The binder covered a surface of the toxin ParE1/3/4 made of helical faces and the strands beside them, where hydrophobic side chains lay among histidines and charged groups. The structures described here, and every gain, loss or neutral effect, were computational estimates rather than measurements.

Target sequence: MVQIKWAKRALHDLHEIYEFIATDSPRYAQIQVERIQESVLNLAKFPSLGRQVPEFPHLPYREVLVGNYRVLYRVEEKAGRILVMSVVHGRRLLKEPPNYG

Starting binder sequence: DKVIAKNLKLLAKLIFSEEGLLKEGEEAVKILLKLRKEGKSKKDVRKAAKKFKKKVKKRHPDDEEVVEDAEFFVGDLGVRVLFGKNAEEENQ

This is the structural model for those sequences.
């Protein structure tokens, strides 16, 4: 079982998702964030569960789908962990990898 | 308010997930909830983040990641959680 690290961008994304949904339903917002959390916890057991990110098939990025959200991550083998890089709406095309540089 | 506290606790568990860091997450959440209860400004929250960073640096001097995470959580993320939801404060 590997460790999970959430990048700062991914934590901002979770808060933005919560805030967007909570305008209409704070309870549903919490349920959605918890579903995303639970899906990521499952990755600690099965790090290769996600598929390659279609926008960047040559990069070592993977994703899992949780409802309408894509959870983008990579396996950091040297650190023995998964880095959750971002959480985005499933219909959004990524122009660049999650890391802005 | 209970929703905000639960959200902060969830986020703290994600960022301070290692066993030796649970107290840092708990303290960070307490700081933010106290600042909210007292009606402190965004500026005061950022000051508290710098103060908390210094405490965490003393407790974890060789862990740059946790020190940066502590300042980020109480500061940037804390401001977004406490004030982003309260858009009506701009009208008060």
């Amino acid at each position: 079982m590997v460790q999970i690290k959430w990048a700062k961008r991914a934590l901002h994304d979770l808060h933005e998702i919560y805030e967007f949904i909570a305008t209409d339903s704070p309870r549903y917002a919490q349920i959605q964030v918890e579903r995303i959390q639970e899906s990521v916890l499952n990755l600690a057991k099965f790090p290769s569960l996600g598929r390659q990110v279609p926008e960047f098939p040559h990069l070592p990025y993977r994703e899992v789908l949780v409802g309408n959200y894509r959870v983008l991550y990579r396996v950091e083998e040297k650190a023995g962990r998964i880095l959750v890089m971002s959480v985005v709406h499933g219909r959004r095309l990524l122009k660049e990898p999650p890391n802005y540089g | 308010d209970k929703v905000i506290a639960k959200n902060l606790k969830l986020l703290a568990k994600l960022i301070f997930s290692e066993e030796g860091l649970l107290k840092e997450g708990e303290e960070a959440v307490k700081i933010l909830l106290k600042l909210r209860k007292e009606g402190k400004s965004k500026k005061d929250v950022r000051k508290a983040a710098k103060k908390f960073k210094k405490k965490v640096k003393k407790r974890h001097p060789d862990d740059e990641e946790v020190v940066e995470d502590a300042e980020f959580f109480v500061g940037d993320l804390g401001v977004r959680v406490l004030f982003g939801k309260n858009a009506e404060e701009e009208n008060q």

The binder met this surface with its first and fourth helices. Each variant was built on the parent, meaning the best design so far, and compared with it.

Changing V to A at position 3 and D to E at position 76 had essentially no effect on predicted binding. Binder V3 had rested against target Y18 and P26, whereas alanine made a backbone hydrogen bond to Y18. The longer E76 hydrogen bonded to target H12, but binder R80 lost its hold on that histidine. Gains and losses may have cancelled, and the parent was kept.

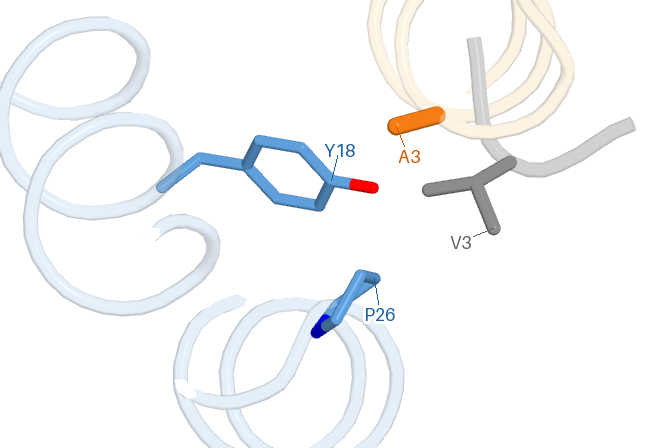
V to A at binder position 3 near target Y18 and P26, with the old side chain gray, the new one orange and target residues blue. Throughout, dashed lines are the polar contacts of just the one model drawn; the text follows the consensus of the predictions, so the two can differ.

Introducing V to G at position 3 and L to Q at position 10 left modelled binding about the same. Glycine, having no side chain, only grazed target Y18. Glutamine hydrogen bonded to target Q30 and Q37, which leucine had hardly reached, while binder R80 lost its hydrogen bond to target H12. New polar contacts do not guarantee a gain, since the same groups can also bond to water.

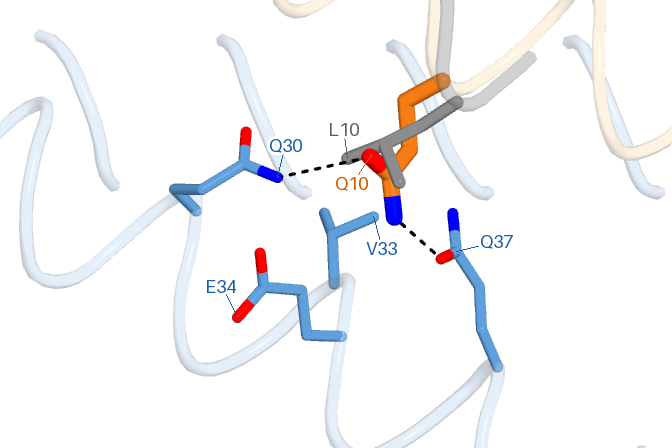
L to Q at binder position 10, with target Q30, V33, E34 and Q37.

Once K to N at position 6, L to H at position 14 and F to E at position 72 were introduced, the predicted interaction weakened sharply. No reliable complex emerged. In the parent, binder L14 nestled against target W6, L11 and Q37, and binder F72 lay across target K8, L11 and H12. Making both hydrophobic side chains polar plausibly cost more than changing the peripheral K6.

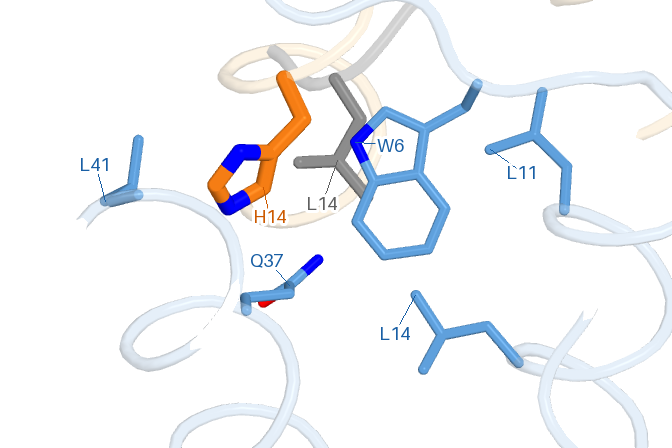
L to H at binder position 14, with target W6, L11, L14, Q37 and L41.

After I to T at position 15 and F to R at position 72, computed binding deteriorated. The smaller, polar threonine only brushed target L11, which isoleucine had covered. Arginine hydrogen bonded to target H12 but gave up the ring's contacts with K8 and L11. Binder L14 also slipped off target L11, and binder R80 off H12. Uncovering the target's hydrophobic L11 was a likely cause.

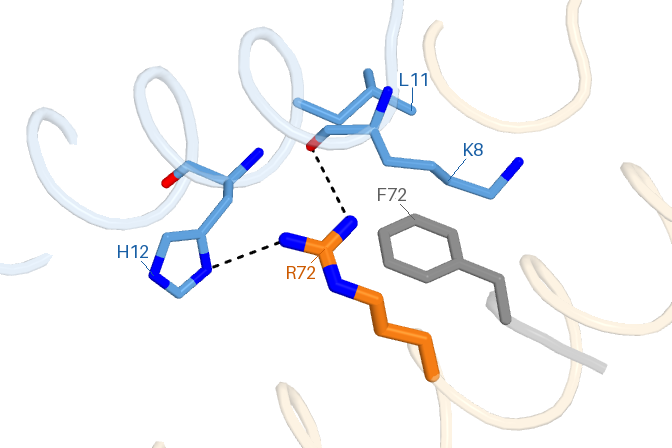
F to R at binder position 72, with target K8, L11 and H12.

Changing L to H at position 10, L to M at position 14 and R to H at position 80 greatly weakened predicted binding. The binder could not be placed with confidence. The mutations removed the leucine beside target W6 and the long arginine that had bonded to target H12, and put a polar ring near target Q37. Their separate costs were unknown.

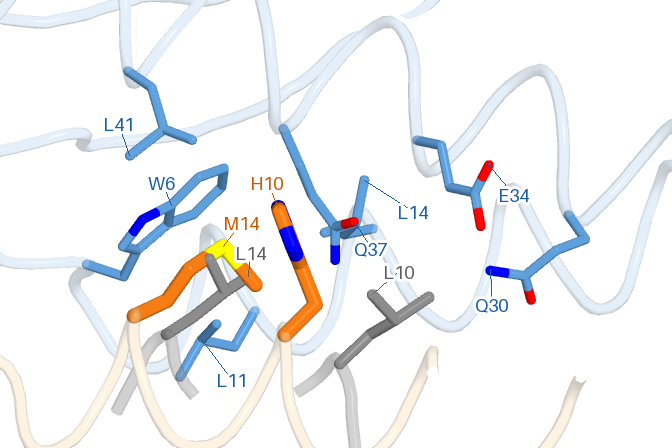
L to M at binder position 14 and L to H at position 10, with target W6, L11, L14, Q30, E34 and Q37.

Introducing L to H at position 10, F to Q at position 72 and L to M at position 77 lowered expected binding by a wide margin. Again there was no trustworthy arrangement to inspect. Binder L10 and L77 had made only glancing contacts, so losing the ring of F72 over target K8, L11 and H12 was a natural suspect, although histidine at position 10 may have contributed.

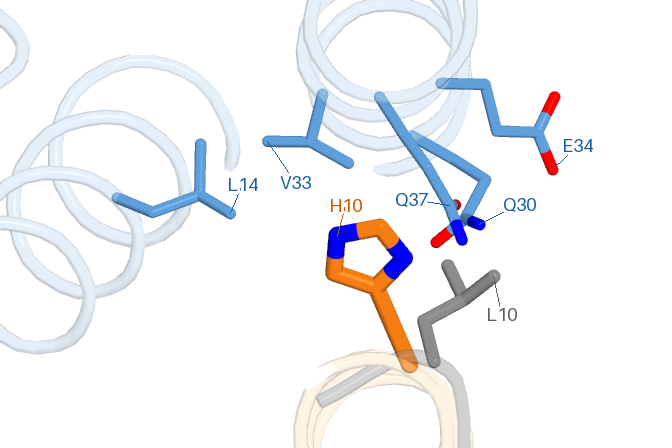
L to H at binder position 10, with target L14, Q30, V33, E34 and Q37.

Once I to Y at position 15 and F to I at position 72 were introduced, the modelled interaction weakened. Tyrosine preserved the contact with target L11, but isoleucine at position 72 held only target K8, letting go of L11 and H12. This suggested that hydrophobicity alone was insufficient there, and that the breadth of the phenyl ring mattered.

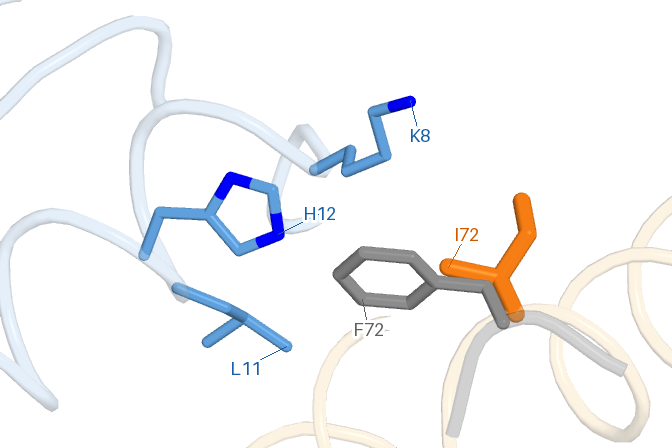
F to I at binder position 72, with target K8, L11 and H12.

After K to N at position 6 and E to Y at position 65, predicted binding deteriorated severely. The two proteins had no dependable docked arrangement. Binder K6 had merely skirted target Q30, whereas binder E65 had formed a salt bridge with target R81. Uncharged tyrosine could not reproduce that pairing, which made it the likelier culprit.

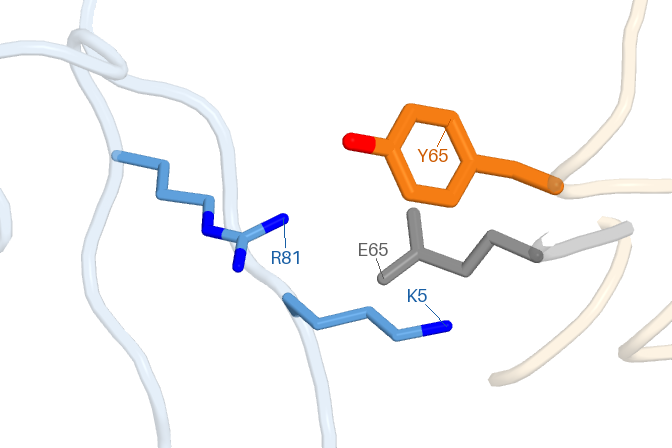
E to Y at binder position 65, with target K5 and R81.

Changing L to F at position 10 and S to P at position 17 greatly improved predicted binding. Where leucine had hovered near target Q30, E34 and Q37, the larger phenylalanine settled against V33, E34 and Q37. Even polar side chains have carbon-rich stems on which a ring can rest. Proline made no lasting contact with the target, though it may have stiffened its loop, so the ring could not take sole credit. This variant became the parent.

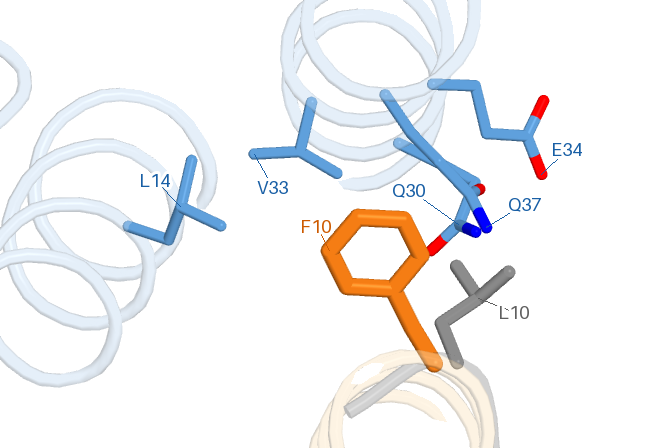
L to F at binder position 10, with target L14, Q30, V33, E34 and Q37.

Introducing E to Y at position 18 and D to V at position 69 lowered computed binding drastically. No credible complex was obtained. Binder E18 sat in a loop at the fringe of the site, near target Q3, but binder D69 had formed a salt bridge with target K5. Valine removed that charge and also tends to suit helices poorly, and either could have hurt. The parent with F10 and P17 was retained.

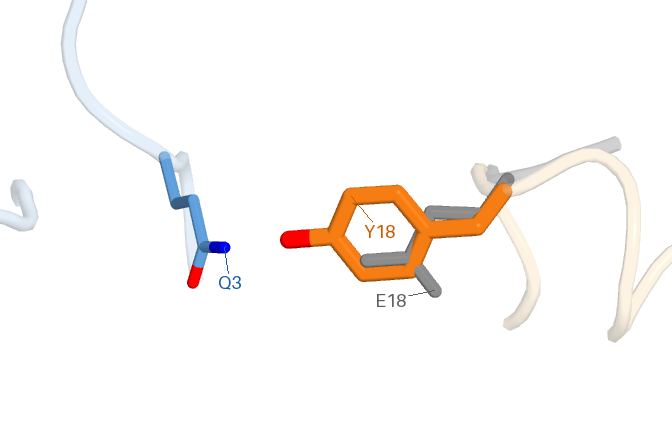
E to Y at binder position 18, with target Q3.

Once K to L at position 6, L to M at position 14 and F to H at position 72 were introduced, the predicted interaction weakened. Position 6 stayed peripheral. Methionine kept target W6 and Q37 but traded target L11 for target L14, and histidine retained only target K8. Binder L77 moved onto target L11, and binder F10 shifted from target E34 toward target L14. These adjustments apparently failed to make up for the original fit.

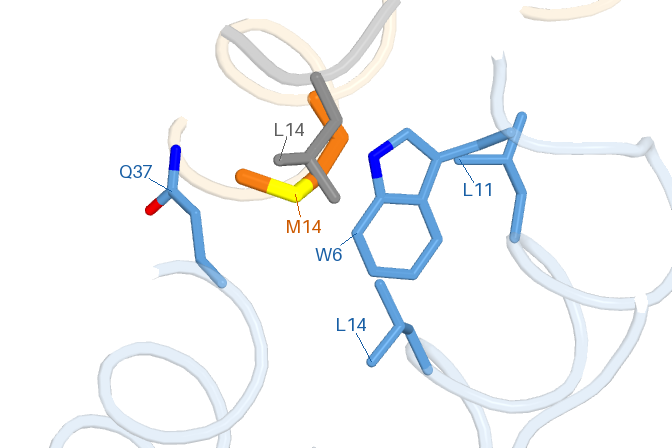
L to M at binder position 14, with target W6, L11, L14 and Q37.

After F to S at position 10, L to D at position 14 and V to P at position 81, modelled binding deteriorated steeply. The binder found no convincing position on the target. Serine removed the ring beside target V33, aspartate brought a charge to the hydrophobic patch at target W6 and L11, and proline, which disrupts helices, replaced the valine against target H15. Any of these could have been damaging.

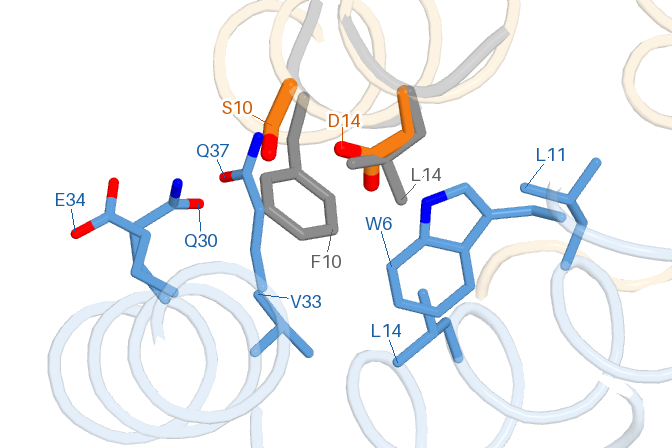
L to D at binder position 14 and F to S at position 10, laid onto the parent's pose, with target W6, L11, L14, Q30, V33, E34 and Q37.

Changing E to D at position 65 and K to L at position 85 weakened predicted binding. Glutamate had leaned on target K5 and paired with target R81, but aspartate, one carbon shorter, scarcely reached either. Position 85 stayed at the margin near target E19, and a new salt bridge from binder E68 to target K8 did not rescue the variant. Position 65 seemed to need length as well as charge.

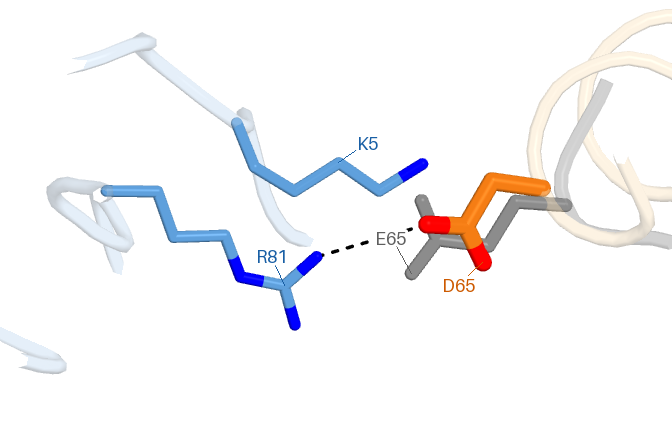
E to D at binder position 65, with target K5 and R81.

Introducing K to L at position 6 and D to N at position 76 left expected binding roughly intact. Leucine, like lysine, only skimmed target Y18 and Q30. Asparagine gained a hydrogen bond to target H12, but that brought no clear benefit, and the parent was unchanged.

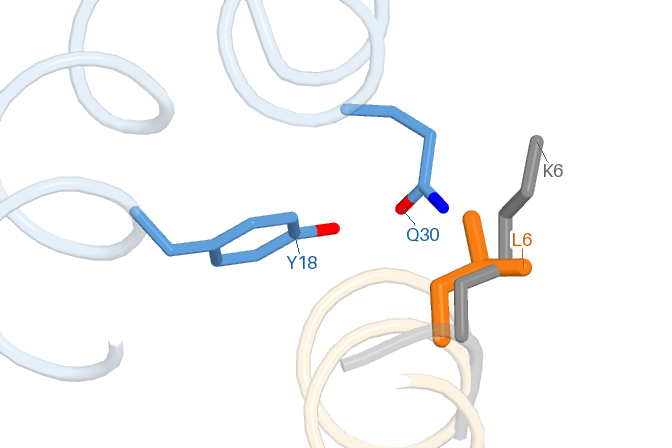
K to L at binder position 6, with target Y18 and Q30.

Once K to N at position 6, E to L at position 18 and D to E at position 76 were introduced, the predicted interaction strengthened. N6 remained peripheral, and L18 had no persistent target contact. E76 both hydrogen bonded to and lay against target H12, while binder E65 gained a salt bridge with target K5. The same glutamate at position 76 had appeared in a neutral variant, but this time binder R80 lost no contact, which may explain the difference. All three mutations were carried forward.

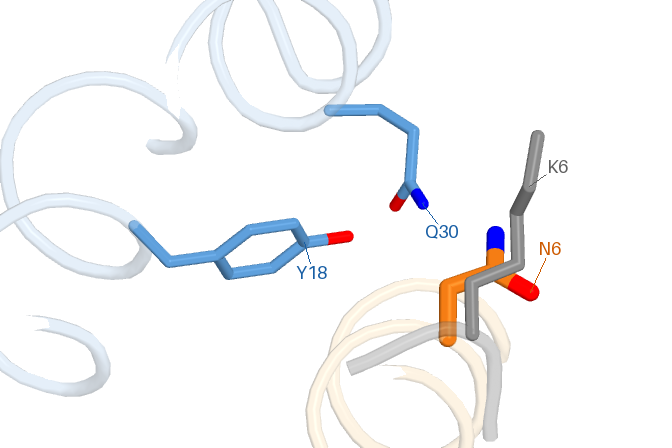
K to N at binder position 6, with target Y18 and Q30.

After N to F at position 7 and V to I at position 79, computed binding improved. Asparagine had hydrogen bonded to target H15 and touched Y18, whereas phenylalanine spanned H15, Y18 and V33, and binder F10 now reached target L14. The wider hydrophobic cover apparently outweighed the loss of that hydrogen bond, of binder V3's contacts with target Y18, and of the bridge from binder E65 to target K5. Position 79 stayed off the interface, though an indirect effect was possible. Both mutations were kept.

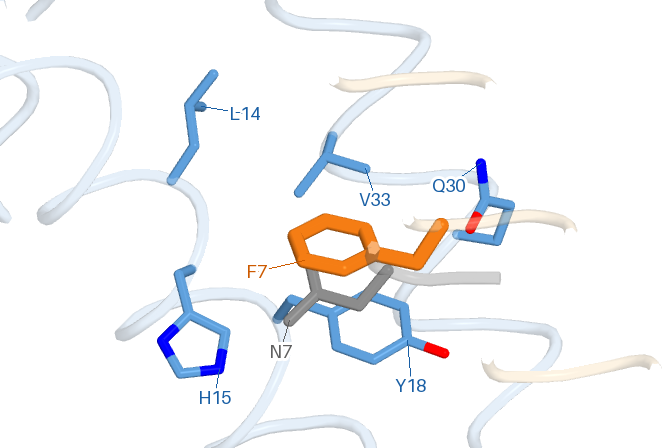
N to F at binder position 7, with target L14, H15, Y18, Q30 and V33.

That variant was the best overall, with a confidently modelled interface and far better predicted binding than the start. It carried the new residues N6, F7, F10, P17, L18, E76 and I79.

Final binder sequence: DKVIANFLKFLAKLIFPLEGLLKEGEEAVKILLKLRKEGKSKKDVRKAAKKFKKKVKKRHPDDEEVVEDAEFFVGELGIRVLFGKNAEEENQ

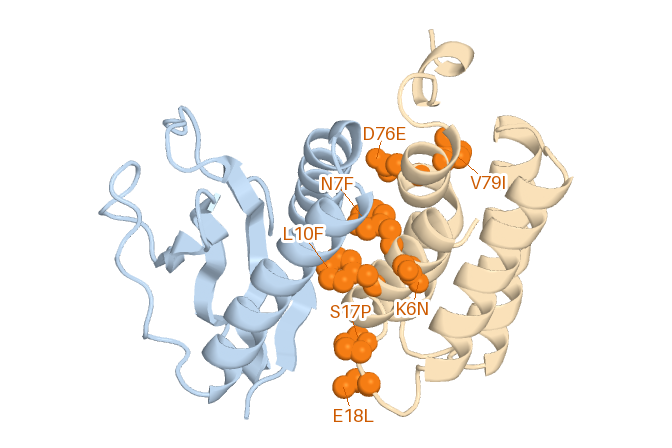
The whole final complex, with the target pale blue, the binder pale orange and side chains that differ from the start as orange spheres.

Because mutations always came in groups, the preferences of individual positions remained inferences. On the binder's first helix, the predictions favored phenylalanines at positions 7 and 10, covering the target from H15 and Y18 across to V33 and Q37, with leucine at 14 against target W6 and L11 and isoleucine at 15 beside target L11. On the fourth helix, they favored phenylalanine at 72 over target K8, L11 and H12, glutamate at 65 for target R81, and aspartate at 69 for target K5. Binder E76 and R80 against target H12, and binder V81 against target H15, completed the interface, while positions 3 and 6 appeared tolerant.

The predictions argued against replacing binder L14 or F72, even with other hydrophobic residues, and against shortening E65 or removing the charge at 65 or 69. Extra hydrogen bonds alone brought little. What they favored for this target was broad, well-fitted hydrophobic cover, flanked by acidic side chains able to reach its basic residues.